The target is a CRISPR-associated protein from Bacteroidales, possibly a single domain of it: MLINLSNHPYEKWDEKQKNTALNQFNSVVDIPFPEIDPMADTEEVASLATEYLLRCKVKLAASKDKSNALHISGEPCFLYQFVALAKEQQIDCVCSTTLRLVTNEGNIKTSIFQFVQFRNY

The starting design is a 92-residue minibinder: DEEVRSLFAALRRKAEEDGFLPKRLLAALEEYAGDLLREFYERISGAEDEEEAEEAYERVKTEFSAALSLLSAKEAERIFEILYEEILRLRQ

Computed backbone of the complex, before any changes:
Amino acid sequence: MLINLSNHPYEKWDEKQKNTALNQFNSVVDIPFPEIDPMADTEEVASLATEYLLRCKVKLAASKDKSNALHISGEPCFLYQFVALAKEQQIDCVCSTTLRLVTNEGNIKTSIFQFVQFRNY
Amino acid sequence: DEEVRSLFAALRRKAEEDGFLPKRLLAALEEYAGDLLREFYERISGAEDEEEAEEAYERVKTEFSAALSLLSAKEAERIFEILYEEILRLRQ
């Protein structure tokens, strides 16, 4: 089971990303990424990271899948606190990597981002 | 799922009465712990007598203790007790 804690829900992933996730983790579950109050202090952000890791852990607890991980991207202060806590709990965290493809047709430059892999934090 | 809803209702009722669990943590369990509570129910409700139910409870509690390790030991133990009491009530 791959838990997707990001602003990019599974249904909007490209086919390569979806197929890679299903091949590695068998299933994908979205948990909405929290709104991080810009007025929140470091302790409040760490407390929120603990709360969201609890959400992930209780969802993973009944997983029968061979491989389980947390896919996370978002606000950097929350991300740091969450990944640090997850590592202490021996829970794998990954992000998505992409290749920027640039095409030039006449005077028009187009960039396309293609999924490459899930990379461990 | 009637059985899992009854477990969440019991947990919510006790958390509101005793104040032992922060509302945000209770809401997180209600949203994401459904599959965990179903497995907890199925393992214990299949017991033929009270002795088997107690043995199943201790085994399942040990198995799922890691899922609640971010809670205090007191909070986690209280959750498991509430769930067990409600499962025994539902079996009647």

The site is mainly a target helix, where nonpolar Leu53, Leu54, Val58 and Ala61 lie among charged Glu51, Arg55, Lys57 and Lys59. Around it are the target's Ile31 on a strand, Lys64 in a loop, and Leu85 and Gln89 on another helix. The binder meets this surface with its second helix, the end of its third and the loop that follows.

All structures and outcomes here are predictions, with no binding experiment behind them. Each variant is compared with the baseline, the best design up to that point, which begins as the starting design.

What does R24Q do, putting a neutral amide in place of an arginine on the binder's second helix?

Result: The variant is expected to be a much weaker binder. Arg24 lies against the target's Glu51 and forms a salt bridge with it, whereas glutamine hardly reaches that residue. The binder's Leu70 also loses contact with the target's Leu85. The missing positive charge is the likely cause.

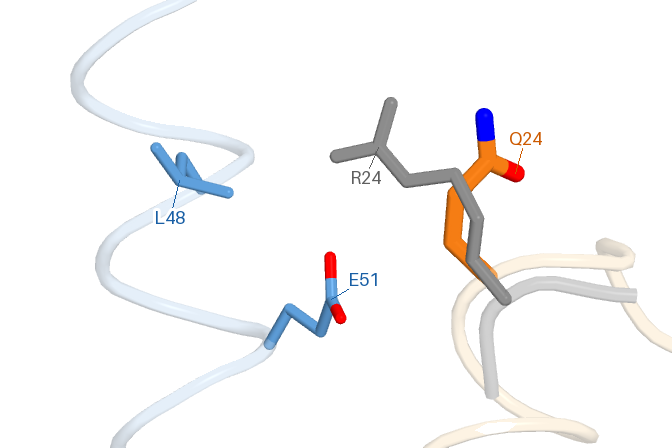
R24Q beside the target's Leu48 and Glu51, with the old side chain in gray, the new one in orange and target residues in blue. Here and below, any dashes link polar atoms that lie close in one sampled model; some don't hold up in repeat predictions, and the text doesn't count them.

How does R24L fare, with a hydrophobic side chain at the same position?

Result: It is far inferior by the score, and no reliable bound arrangement emerges. Leucine offers nonpolar surface but nothing to pair with the carboxylate of the target's Glu51, which again suggests that charge matters here.

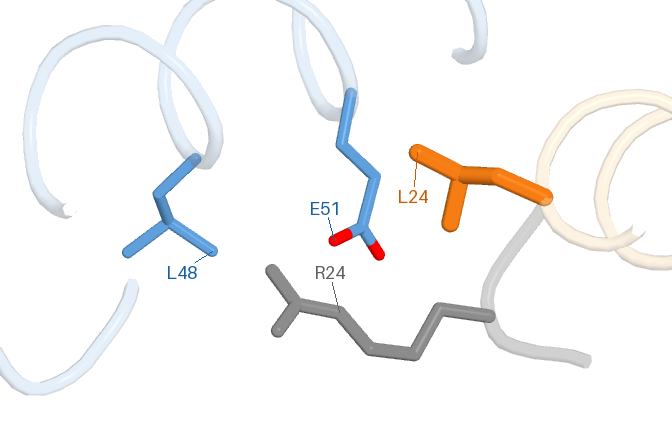
R24L near the target's Leu48 and Glu51.

What happens when S69T adds a methyl group in the loop after the binder's third helix?

Result: Much weaker binding is expected. Ser69 hydrogen-bonds to the target's Lys57 and Gln89, but with threonine the binder cannot be placed with confidence. Since the hydroxyl survives, the branch may crowd the site or turn that hydroxyl away from its partners.

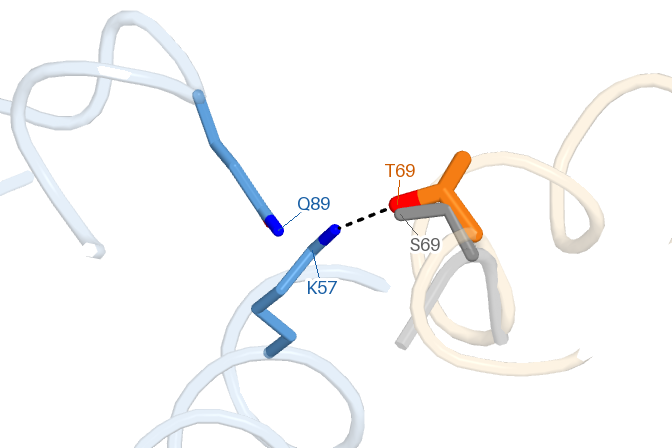
S69T with the target's Lys57 and Gln89.

And L36F, which brings an aromatic ring to the binder's second helix?

Result: The score is essentially unchanged, and the baseline stays. Leu36 rests on the target's Val58 and Ala61, while phenylalanine keeps only Ala61. This nonpolar patch appears to accept a larger hydrophobic group without rewarding it.

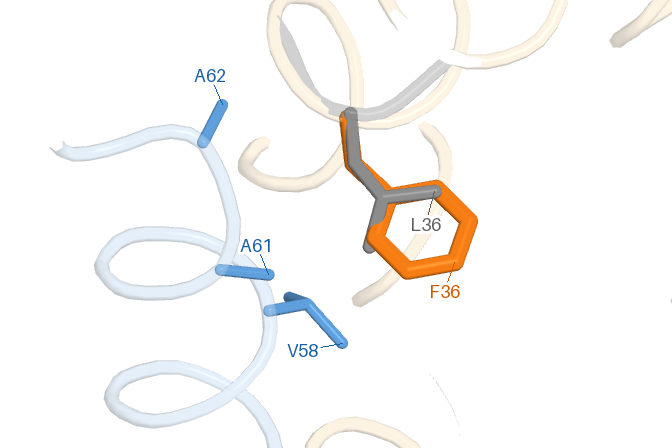
L36F near the target's Val58, Ala61 and Ala62.

What follows from reversing a charge farther along that helix with E39R?

Result: This variant is expected to bind far more weakly, and its position on the target is uncertain. The binder's Glu39 forms a salt bridge with the target's Lys64. Arginine would set one positive charge beside another, probably turning attraction into repulsion.

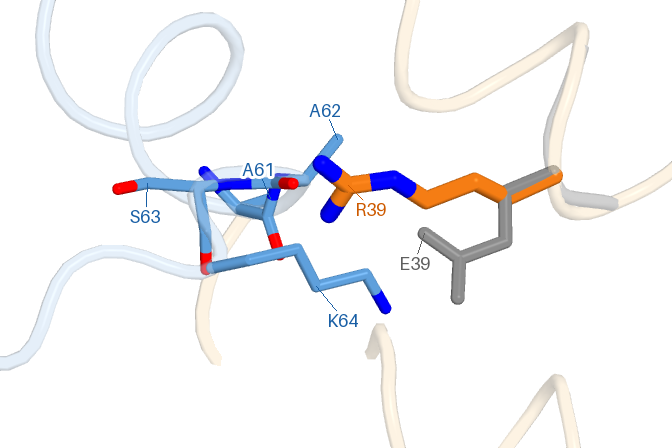
E39R laid onto the earlier design's pose, beside the target's Ala61, Ala62, Ser63 and Lys64.

How does L36M compare, trading a branched side chain for an unbranched one?

Result: It is expected to be a stronger binder, and it becomes the baseline. Met36 keeps leucine's contact with the target's Ala61 but not with Val58, and the binder's Leu25 comes away from the target's Glu51. These contacts do not explain the gain. Perhaps flexible methionine settles onto the patch with less strain than leucine or phenylalanine.

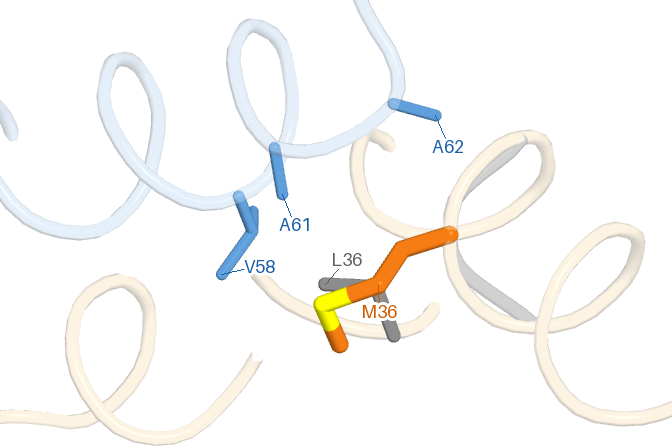
L36M alongside the target's Val58, Ala61 and Ala62.

With Met36 carried forward, what is the effect of Y32I, midway along the binder's second helix?

Result: The variant is far inferior by the score. Tyr32 lies against the target's Ile31 and Arg55; isoleucine keeps these and adds Val58 and Lys59. The binder's Glu31 gains a salt bridge to the target's Arg55, and its Met36 reaches Val58, although its Ala33 loses that partner. The contacts give no clear reason for the drop, and they show that touching more of the target need not help.

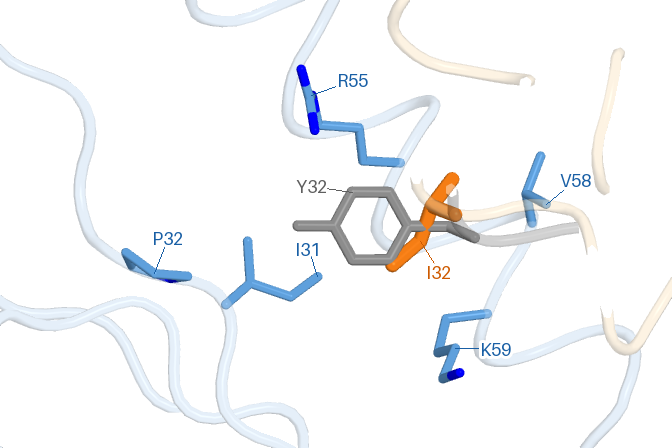
Y32I among the target's Ile31, Pro32, Arg55, Val58 and Lys59.

What about A33V, which enlarges the neighboring binder residue?

Result: A much weaker binder is expected, with no dependable model of the complex. Ala33 sits against the target's Val58. Valine's extra methyl groups may hold the helices apart, and its branching near the backbone also suits a helix less well.

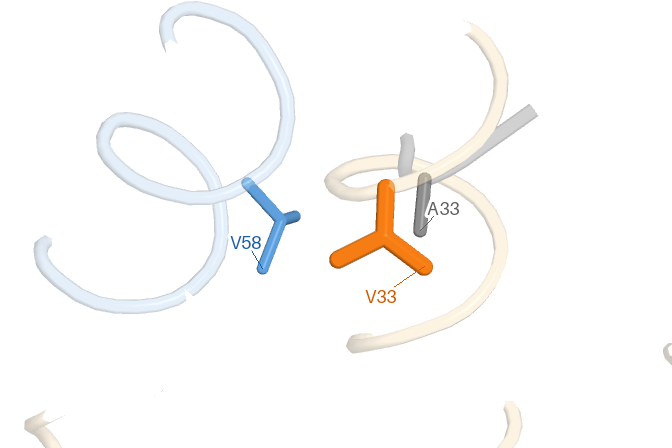
A33V laid onto the earlier design's pose, facing the target's Val58.

Back in the binder's loop, what does S69K do?

Result: By the score it is far inferior, and the binding geometry is left in doubt. Lysine replaces the small hydroxyl that bonds to the target's Lys57 and Gln89 with a long, positive side chain. It probably fits poorly, and Lys57 may repel it as well.

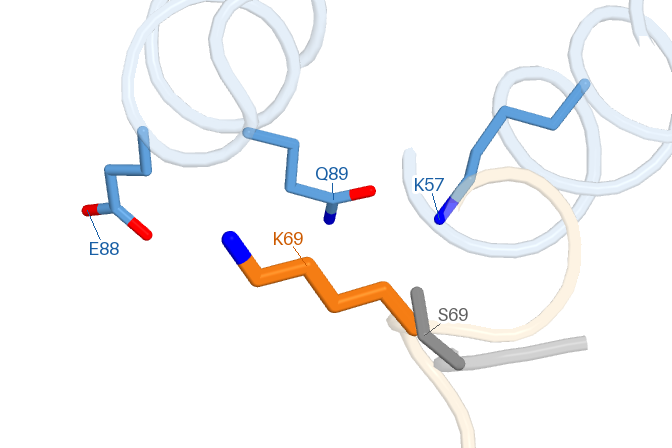
S69K near the target's Lys57, Glu88 and Gln89.

How does the uncharged substitution S69M fare there?

Result: It too is expected to be a much weaker binder. Methionine leans on the target's Gln89, but serine's hydrogen bonds are gone. New contacts from the binder's Leu25 and Met36 to the target's Glu51 and Val58, respectively, do not compensate. Taken together, threonine, lysine and methionine suggest that this position needs both a hydroxyl and very little bulk.

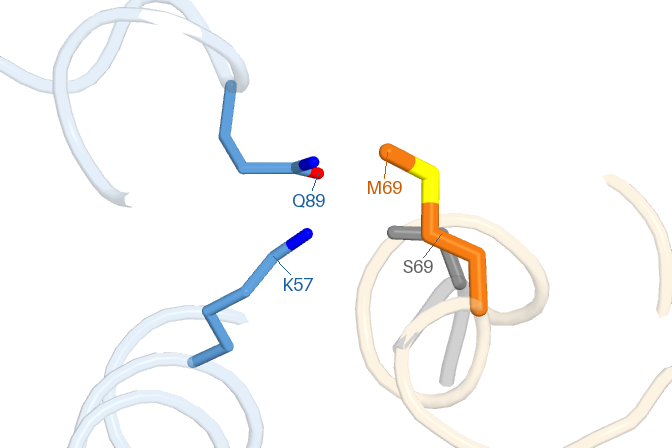
S69M beside the target's Lys57 and Gln89.

What happens when R24K exchanges one basic residue for another?

Result: Predicted binding is about the same, so Arg24 stays. Like arginine, the binder's new lysine lies along the target's Glu51 and forms the salt bridge. Set beside glutamine and leucine, this points to a long, positively charged side chain as the requirement, with either basic group serving.

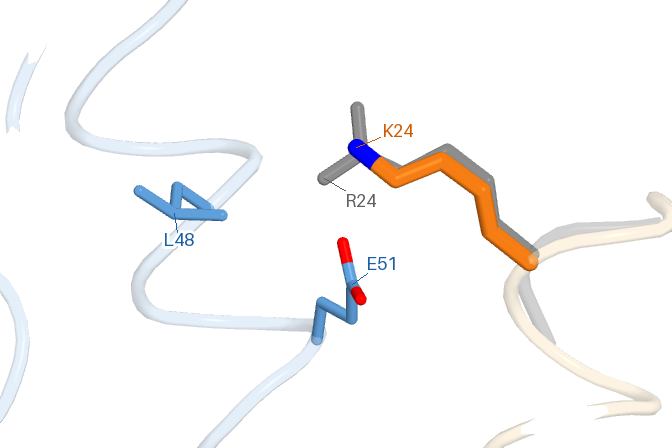
R24K with the target's Leu48 and Glu51.

And L29I, which moves a side-chain branch on the binder's second helix?

Result: The variant is roughly level by the score and is not kept. Leu29 touches the target's Val58, whereas isoleucine has no consistent partner on the target. Meanwhile the binder's Leu25 picks up the target's Glu51 and Leu54, which may offset the loss.

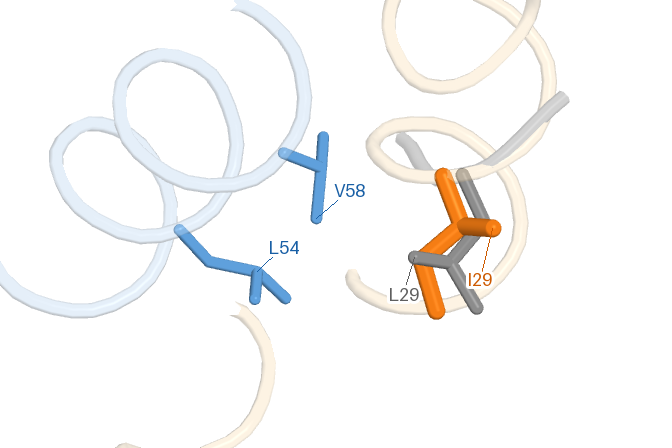
L29I near the target's Leu54 and Val58.

What does A67S do, adding a hydroxyl near the end of the binder's third helix?

Result: Binding is expected to be much weaker, and the model settles on no trustworthy placement. Ala67 only grazes the target's Leu54, Lys57, Val58 and Ala61. These surroundings are largely nonpolar, so a hydroxyl may have to give up water without finding a hydrogen-bond partner.

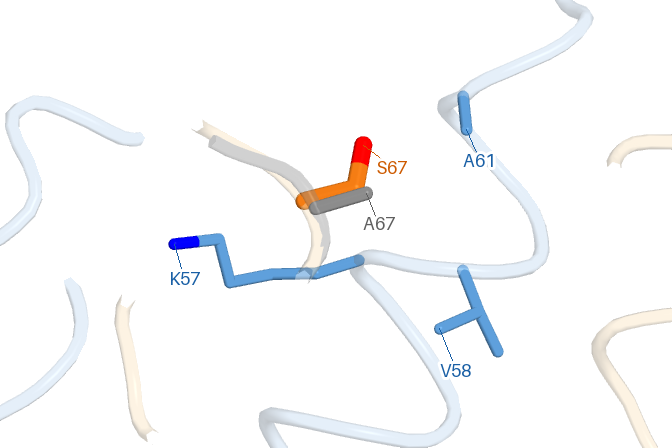
A67S beside the target's Lys57, Val58 and Ala61.

How does the binder's second helix respond to D35P?

Result: The variant is far inferior by the score, with no convincing bound structure. The substitution removes the salt bridge from Asp35 to the target's Lys59. Proline also lacks the backbone NH that a helix relies on, so it may distort a segment that carries much of the interface. This variant alone cannot separate those effects.

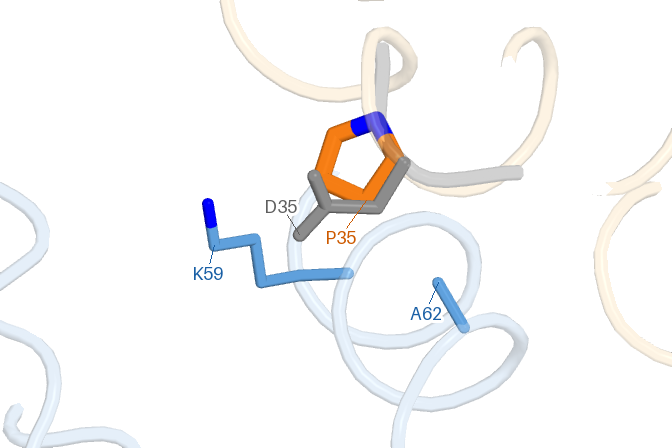
D35P near the target's Lys59 and Ala62.

What comes of M36H, which puts a polar ring at binder position 36?

Result: It is expected to bind much more weakly, and where it would sit is unclear. Met36 covers the target's Ala61, whose methyl side chain offers nothing to histidine's ring nitrogens. Because phenylalanine is tolerated here, polarity is a likelier problem than size.

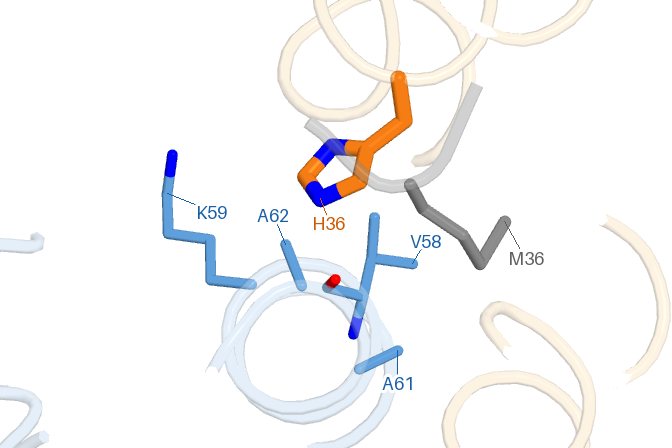
M36H among the target's Val58, Lys59, Ala61 and Ala62.

And M36K, with a long, flexible, charged side chain?

Result: The score marks it as far inferior, again without a reliable complex. Lysine resembles methionine in shape, but would bring a charge to the nonpolar surface around the target's Ala61, with target lysines nearby. Everything tried here is consistent with a need for a hydrophobic residue.

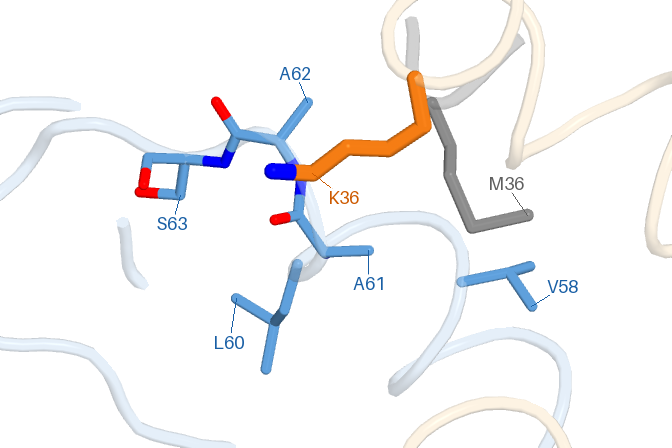
M36K laid onto the earlier design's pose, near the target's Val58, Leu60, Ala61, Ala62 and Ser63.

What is the effect of L71D, which places an acid in the binder's loop?

Result: A far weaker binder is expected, and its docking is uncertain. Leu71 only brushes the target's Leu54, so lost contact explains little. A carboxylate may be costly beside that nonpolar residue, or the leucine may support the loop that presents the binder's Ser69 and Leu70.

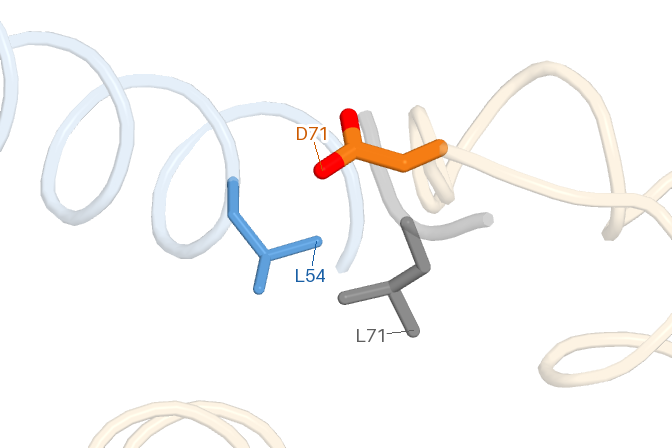
L71D laid onto the earlier design's pose, next to the target's Leu54.

How does Y32N fare, replacing the aromatic ring on the binder's second helix with a small amide?

Result: It is superior by the score and becomes the baseline. Asn32 gives up tyrosine's contact with the target's Ile31 and lies against Arg55 and Lys59. Elsewhere, the binder's Arg24 gains a hydrogen bond to the target's Ser47, and its Leu25 and Leu29 meet the target's Glu51 and Leu54, respectively. A compact polar group may suit these charged neighbors better than bulky tyrosine or branched, nonpolar isoleucine, letting the helix seat differently. The salt bridge from the binder's Asp35 to Lys59 disappears, which suggests that proline's harm at that position comes mainly from the backbone.

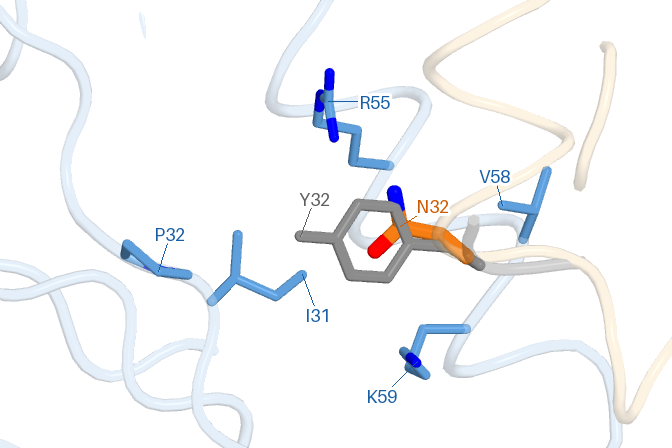
Y32N among the target's Ile31, Pro32, Arg55, Val58 and Lys59.

The best design overall carries Y32N/L36M. Its interface is modelled with confidence, and it is expected to be a much stronger binder than the starting design.

Its sequence is: DEEVRSLFAALRRKAEEDGFLPKRLLAALEENAGDMLREFYERISGAEDEEEAEEAYERVKTEFSAALSLLSAKEAERIFEILYEEILRLRQ

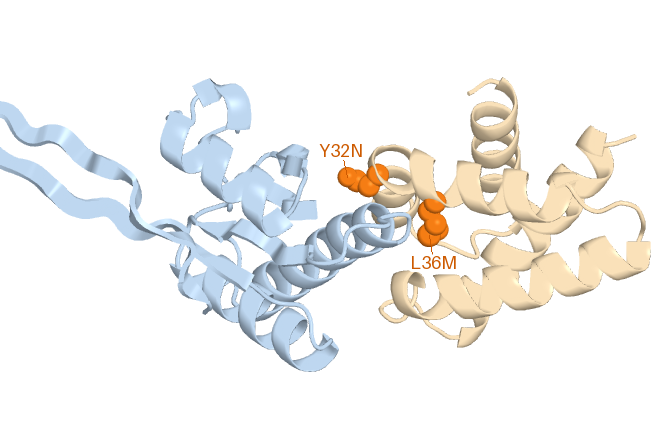
The whole final complex, with the target in pale blue, the binder in pale orange and the side chains that differ from the start as orange spheres.

What, then, does this target want from a binder? The predictions favor a close nonpolar fit around the target's Val58 and Ala61. The binder supplies it with small alanines at 33 and 67, Phe64, and a hydrophobic residue at 36, where methionine does best among those tried. The binder's Leu29 meets the target's Leu54, and its Leu70, never substituted, nestles among the target's Leu53, Leu54, Lys57, Leu85 and Gln89.

Around that core, the predictions favor matched polar groups: arginine or lysine at binder position 24 for the target's Glu51, glutamate at 39 for Lys64, and asparagine at 32 beside Arg55 and Lys59. Serine is preferred at 69 for its hydrogen bonds to the target's Lys57 and Gln89. In the final model, the binder's Glu31 also pairs with the target's Arg55, and the backbone of its Ala66 bonds to Lys57.

The predictions argue against neutralizing binder position 24, making 39 positive, adding bulk at 33 or 69, placing isoleucine at 32, putting polar or charged groups at 36, 67 or 71, and introducing proline into the helix at 35. They appear to reward side chains that match their surroundings in size and chemistry more than those that simply add contacts.